# Fitting a nanobody to a YgdI/YgdR-like lipoprotein

The starting design is a 116-residue nanobody lying against the strands and loops of its target, a gammaproteobacterial protein with a lipoprotein YgdI/YgdR-like SH3-like domain.

Starting design: QLQLVESGGGLVQAGGSLRLSCTASGSASAMGWFRQGPGKEREFVAVIFISSGNTYYVDSVKGRFTISRDNAKNTLYLQMNSLKSEDTAVYYCAADRSGGGEFSYWGKGTRVTVSS

Target: MRRILPLTALLAAATLLAGCSSPYVMTTKSGNAIMTQGKPKLDEDTNTLKYEDSEGREGQIRAEEVNQIIQCGD

A model of the two together, with the target as the first chain:
């Protein structure tokens, strides 16, 4: 007895590729700069900007240390 | 310790071209150009990631400025074409050695003045 439809409704892995993010640059009050993959995200509970560095690693910086956040283009 | 020395700044007419150079005393994972105009904060201009060769620009210079690098000379370039008066600034070379995109090494800057 075979009534099992094939699970052809497997969610297409619409490839959730994060590879399309534009880079951003954060400039700091100390005069340094941090380039990120994708947009830094403000965590209001901690007042920190959370970001992914150029190698894809997570980082964070206090929002008060950041002067500008600039989206970069190719 | 990484030292960065910029050169090539000067006075140029609007619509003109200028090429900046930055010689590094050692290796970096990324190098870039920043600028500070009169009465403005330092802003990003362009970056090149050394291993991938990927480049990125601020929108206001895209299509006019080209960042490049000579690996053999350990020298970074900024070719600036179609210069405008708003491009007047001190241009700083910057480098990231950590690989995370954090620019902690800076040159003294080279002044670019664009007259109209």
């Amino acid at each position: 007895m075979r009534r099992i439809l094939p699970l052809t409704a497997l969610l297409a892995a619409a490839t959730l590729l994060a590879g399309c993010s534009s880079p951003y640059v954060m400039t700091t009050k100390s005069g340094n700069a941090i380039m990120t993959q994708g947009k830094p995200k403000l965590d209001e509970d901690t007042n920190t900007l959370k970001y992914e560095d150029s190698e894809g690693r997570e980082g964070q910086i206090r929002a008060e240390e950041v002067n500008q956040i600039i989206q970069c283009g190719d | 310790q990484l030292q960065l020395v910029e050169s090539g700044g000067g006075l140029v007419q609007a619509g003109g071209s200028l090429r900046l150079s930055c010689t590094a005393s050692g290796s970096a994972s990324a190098m870039g150009w920043f600028r500070q105009g009169p009465g403005k904060e330092r802003e990003f201009v362009a970056v090149i990631f050394i291993s991938s060769g990927n480049t990125y620009y601020v929108d206001s210079v895209k299509g006019r400025f080209t960042i490049s690098r000579d690996n053999a000379k350990n020298t970074l370039y900024l070719q600036m074409n179609s210069l405008k008066s708003e491009d007047t600034a001190v241009y700083y070379c910057a480098a990231d050695r950590s690989g995370g995109g954090e620019f902690s090494y800076w040159g003294k800057g080279t002044r670019v003045t664009v007259s109209s």

Numbering is sequential along each chain and follows no antibody scheme. All structures and binding effects here are computed, not measured.

Binder F34, F44, V47, F49 and Y56 cover a largely nonpolar patch around target V25, A33 and M35. In the binder's long loop, G100, G101 and F103 make backbone-to-backbone hydrogen bonds with target S54, M35 and A33, respectively. Each mutant is compared with the working design, the best so far.

## The long loop and its neighbours

Binder G99 grazes target S54 and E55, while F103 packs against its backbone partner, A33. Should G99K/F103H bind worse than the starting design?

Prediction: Yes, worse. No reliable pose emerges, so contacts cannot show which edit is responsible.

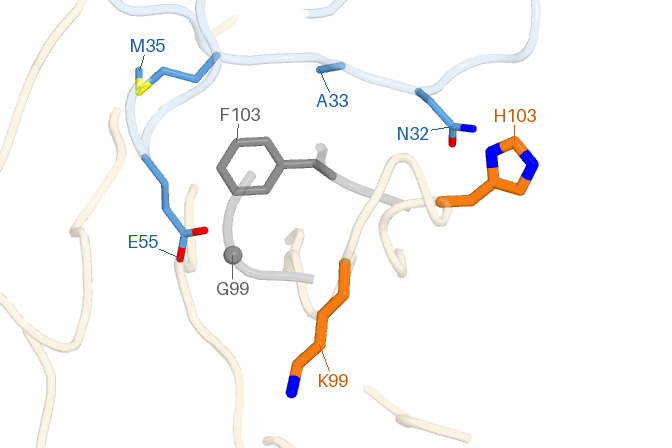
G99K/F103H laid onto the earlier pose, with old side chains gray, new ones orange and target N32, A33, M35 and E55 blue. Here and below, any dashes link polar atoms that lie close in one sampled model; the discussion ignores those that don't recur across predictions.

Binder G100 and G101 bond to the backbone of target S54 and M35. Is binding tighter or looser after G100E/G101E?

Prediction: Neither, really. The pose changes: E100 has no lasting contact, and E101 pairs with the backbone of target Q71. The new arrangement may offset the lost bonds.

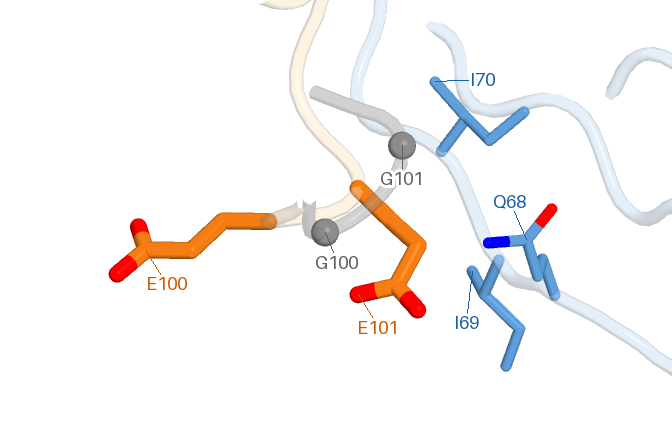
G100E/G101E near target Q68, I69 and I70, with the old binder laid onto the new pose.

Binder F103 rests on target A33, and S104 skims target N32. Is F103I/S104H going to bind worse?

Prediction: No, about equally. The pose is uncertain, leaving it open whether isoleucine takes over the ring's packing.

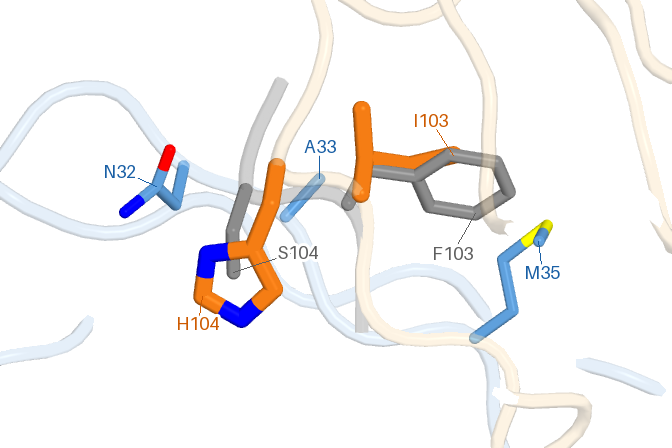
F103I/S104H beside target N32, A33 and M35.

Binder G100 holds target S54 through its backbone. Does G100S improve binding, or is it a liability?

Prediction: It is neutral. Serine keeps the bond, though binder F49 loses its packing with target S54, and Y56 with target M35. A small side chain apparently fits here.

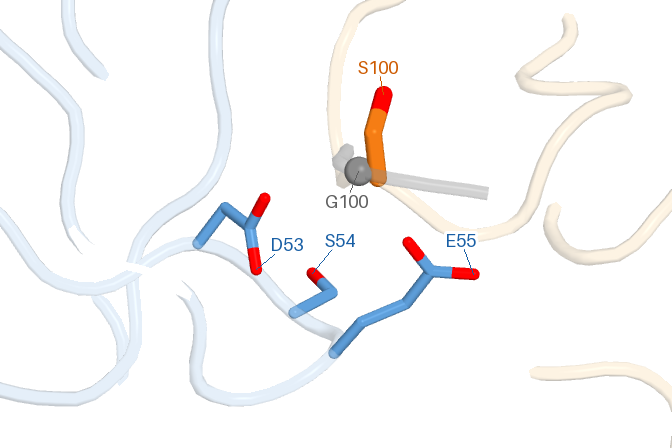
G100S with target D53, S54 and E55.

G100T/S104A changes that same glycine and the serine skimming target N32. Which bin does it belong in: stronger binder, weaker binder or no change?

Prediction: No change. There is no dependable pose to explain this tolerance.

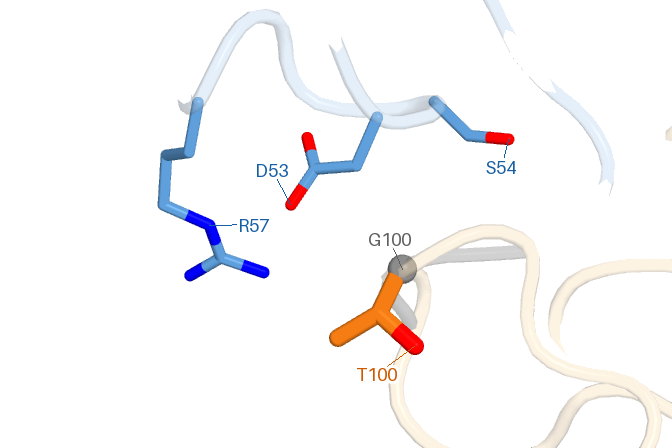
G100T near target D53, S54 and R57.

Binder G99 only brushes target S54 and E55. True or false: G99Y weakens binding.

Prediction: True. The mutant cannot be placed confidently. The loop may need glycine's flexibility or small size here, even with so little direct contact.

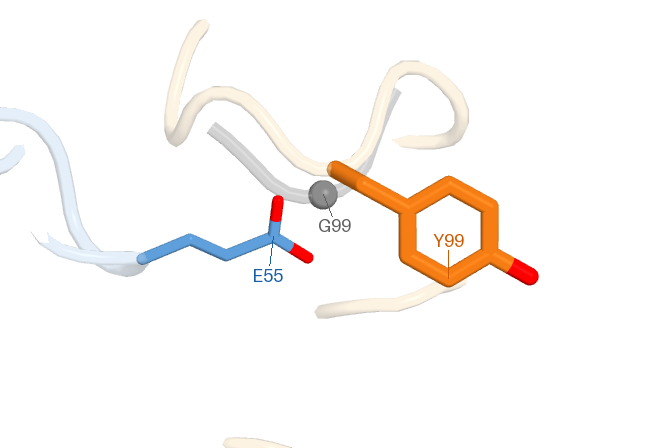
G99Y laid onto the earlier pose beside target E55.

Binder F49 lies against target M35 and S54, and G101 bonds to the M35 backbone. Should we expect F49I/G101S to bind worse than the working design?

Prediction: No, about the same. I49 keeps only M35. S101 retains the backbone bond, packs against M35 and hydrogen-bonds to S54, while G99 replaces G100 in bonding to S54. Gains and losses plausibly cancel, and the starting design remains the working design.

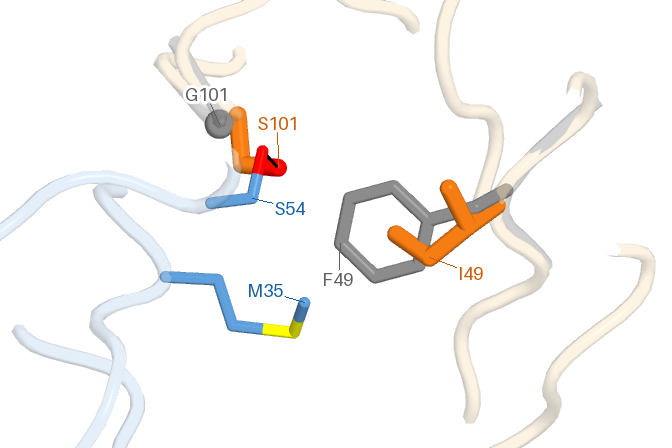
F49I/G101S with target M35 and S54.

Binder E102 leans on target I34. Does E102L make binding tighter or looser?

Prediction: Tighter, and E102L is carried forward. Leucine only lightly touches target N32, A33 and I34, so added packing does not explain the gain. Removing a charge beside nonpolar I34 may lower the cost of shedding water.

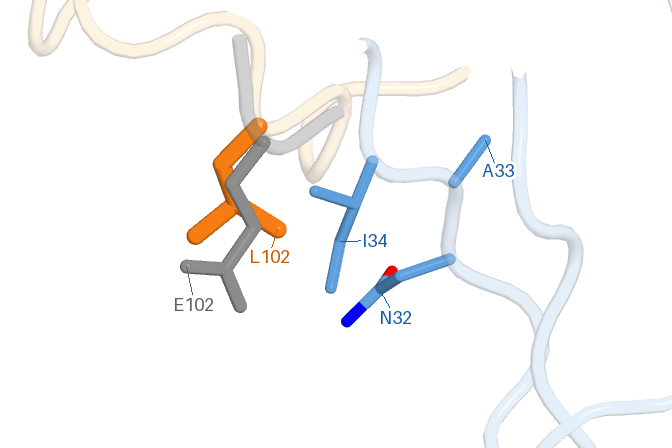
E102L beside target N32, A33 and I34.

Binder G101 pairs with the backbone of target M35. Is G101F going to bind worse?

Prediction: Yes, far worse. No convincing pose is found. Backbone pairing brings the chains close, probably too close for a ring.

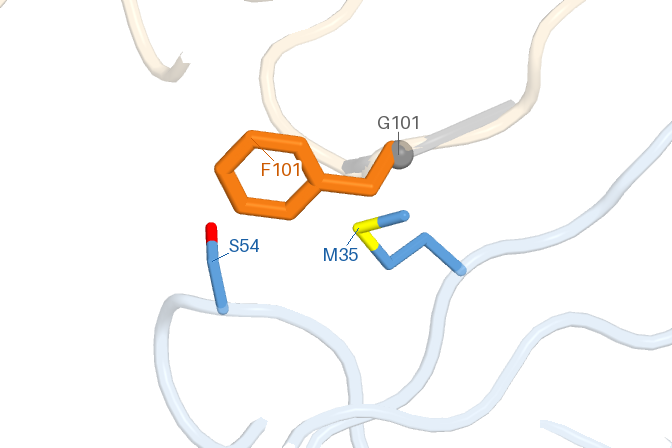
G101F near target M35 and S54.

## The flanks of the methionine patch

Binder T55 grazes target G73 and D74, while G99 now brushes target S54, E55 and R57. Is T55Q/G99S an improvement or a liability?

Prediction: A liability. Q55 still grazes D74, and S99 packs against E55. These contacts do not explain the loss; it would fit a preference for glycine at 99, but T55Q could contribute.

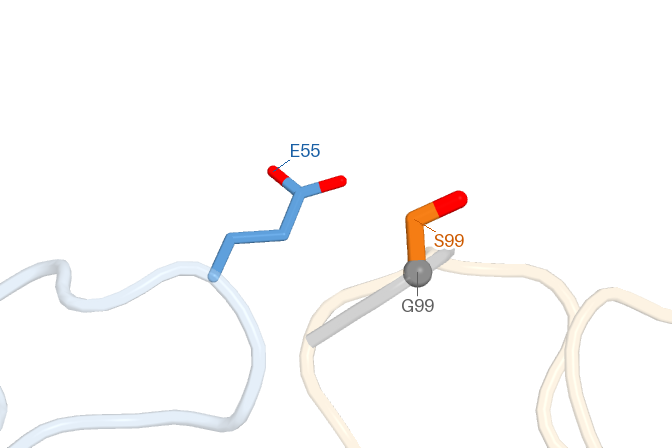
G99S beside target E55.

Binder F49 contacts target M35 and S54, and S104 just reaches target N32. Sort F49M/S104T: stronger binder, weaker binder or no change?

Prediction: Stronger binder, and both edits join E102L. M49 keeps M35 but leaves S54, and T104 packs against N32. Binder V58, L102 and W106 gain packing with target I70, I34 and A33, respectively. Flexible methionine and threonine's extra methyl may let the surfaces settle together, though their contributions cannot be separated.

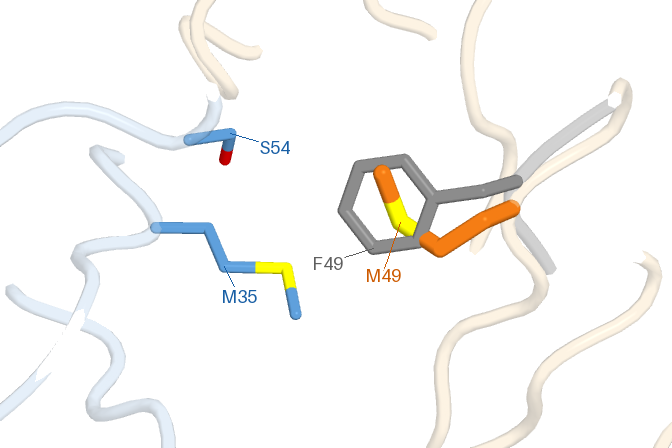
F49M with target M35 and S54.

Binder T55 skims target G73 and D74, while F103 bonds to and rests on target A33. True or false: T55S/F103M makes a weaker binder.

Prediction: True, much weaker. Both new residues keep those contacts, and binder V58 loses target I70, which hardly explains so large a drop. Methionine may fill the ring's space less well, but neither edit is isolated.

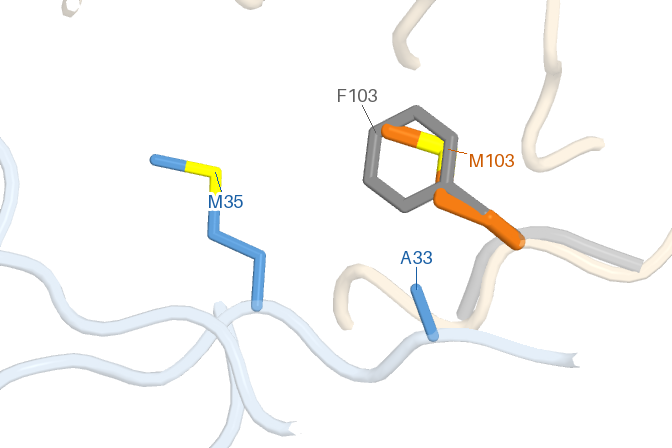
F103M near target A33 and M35.

## The paired strand and the acidic residues

Binder L102 packs against target I34, and F103 against target A33. Should L102F/F103D bind worse than the working design?

Prediction: Yes, far worse. The pose is unresolved. Burying aspartate on a nonpolar patch is a plausible cost, as is crowding by the new ring.

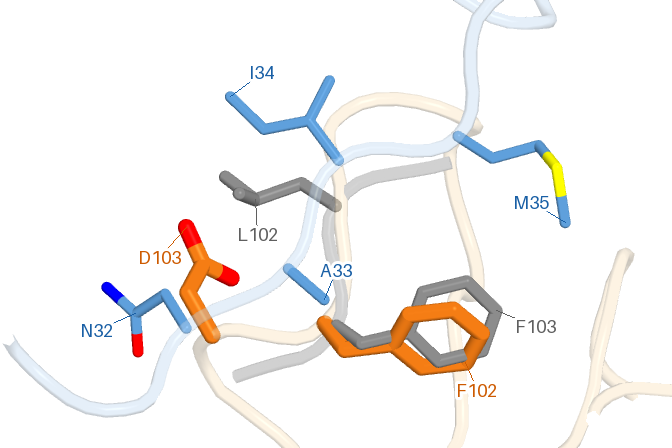
L102F/F103D with target N32, A33, I34 and M35.

Binder G101 still bonds to the backbone of target M35. Tighter or looser after G101Y?

Prediction: Much looser, with no trustworthy pose. Tyrosine echoes phenylalanine, strengthening the inference that a ring does not fit here.

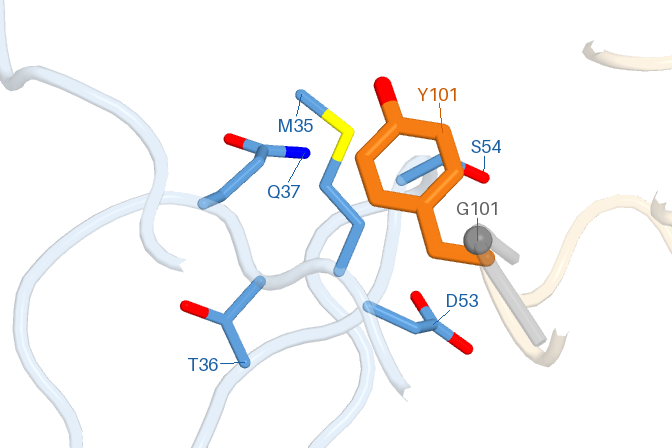
G101Y among target M35, T36, Q37, D53 and S54.

Binder G100 pairs with the backbone of target S54. Will G100R bind worse?

Prediction: No, about equally, so it is not kept. Arginine retains the bond, packs against target D53 and E55, and forms a salt bridge with D53. Binder F44 and F103 gain packing with target I70 and M35, respectively. Repulsion from nearby target R57 may cancel these gains.

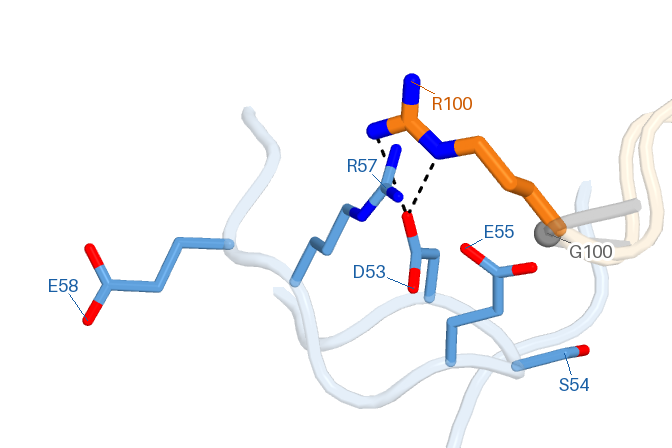
G100R with target D53, S54, E55, R57 and E58.

Binder L102 rests against target I34. Does L102I help binding, or is it a liability?

Prediction: A serious liability. Isoleucine still packs against I34, so contacts offer no explanation. Branching next to the backbone may strain the loop between the hydrogen bonds on either side.

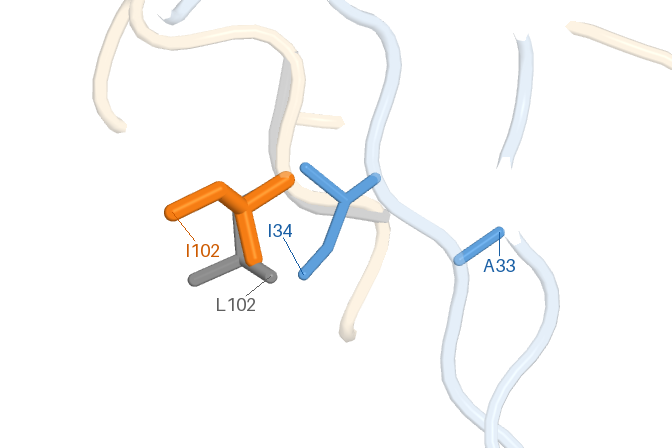
L102I beside target A33 and I34.

Binder N54 has no stable target contact, and binder G100 bonds to target S54. Where does N54R/G100S belong: stronger binder, weaker binder or no change?

Prediction: Stronger binder, and both edits are kept. R54 forms a salt bridge with target D74, and S100 preserves the backbone bond. Binder E41 gains packing with target N67, while L102 loses its packing with target I34. The salt bridge is the likelier cause, since G100S alone is neutral, although that comparison uses the starting design.

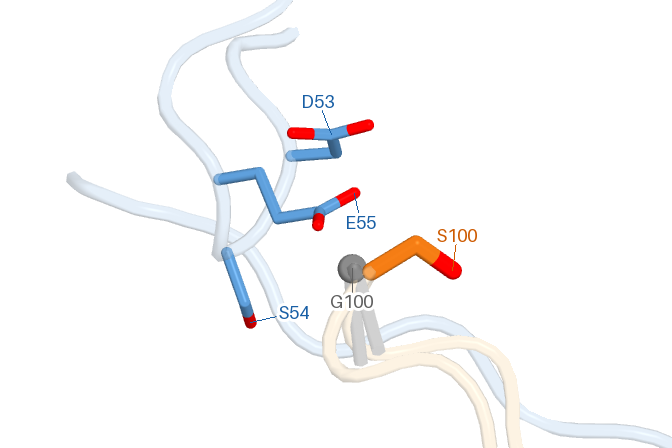
G100S near target D53, S54 and E55.

## The whole interface

The best design carries F49M/N54R/G100S/E102L/S104T. It is predicted to bind far better than the start, with a confidently modelled interface.

Final design: QLQLVESGGGLVQAGGSLRLSCTASGSASAMGWFRQGPGKEREFVAVIMISSGRTYYVDSVKGRFTISRDNAKNTLYLQMNSLKSEDTAVYYCAADRSGSGLFTYWGKGTRVTVSS

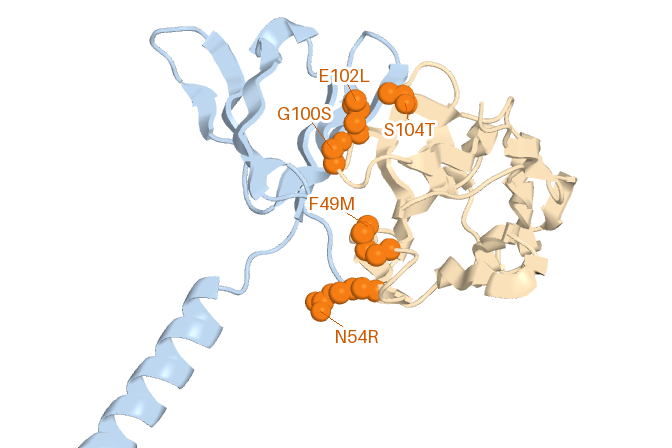
The final complex, with the target pale blue, the binder pale orange and side chains changed from the start as orange spheres.

The predictions favor a binder that covers target V25, A33, M35 and I70 with nonpolar and aromatic side chains: F34, F44, V47, M49, Y56 and V58. Backbone bonds from binder 57, 100, 101 and 103 align the chains. Binder T104 and W106 meet target N32, E41 and R42 bond to target N67 and G31, and a positive charge at binder 54 complements target D74.

In the binder's long loop, they favor glycine at 99, glycine or perhaps serine at 101, and leucine at 102 over glutamate or isoleucine. Position 100 tolerates varied side chains. Phenylalanine is the safest choice at 103, although every replacement comes paired with another edit. The changes to avoid are rings at 99 or 101, isoleucine at 102 and, less certainly, histidine, methionine or aspartate at 103.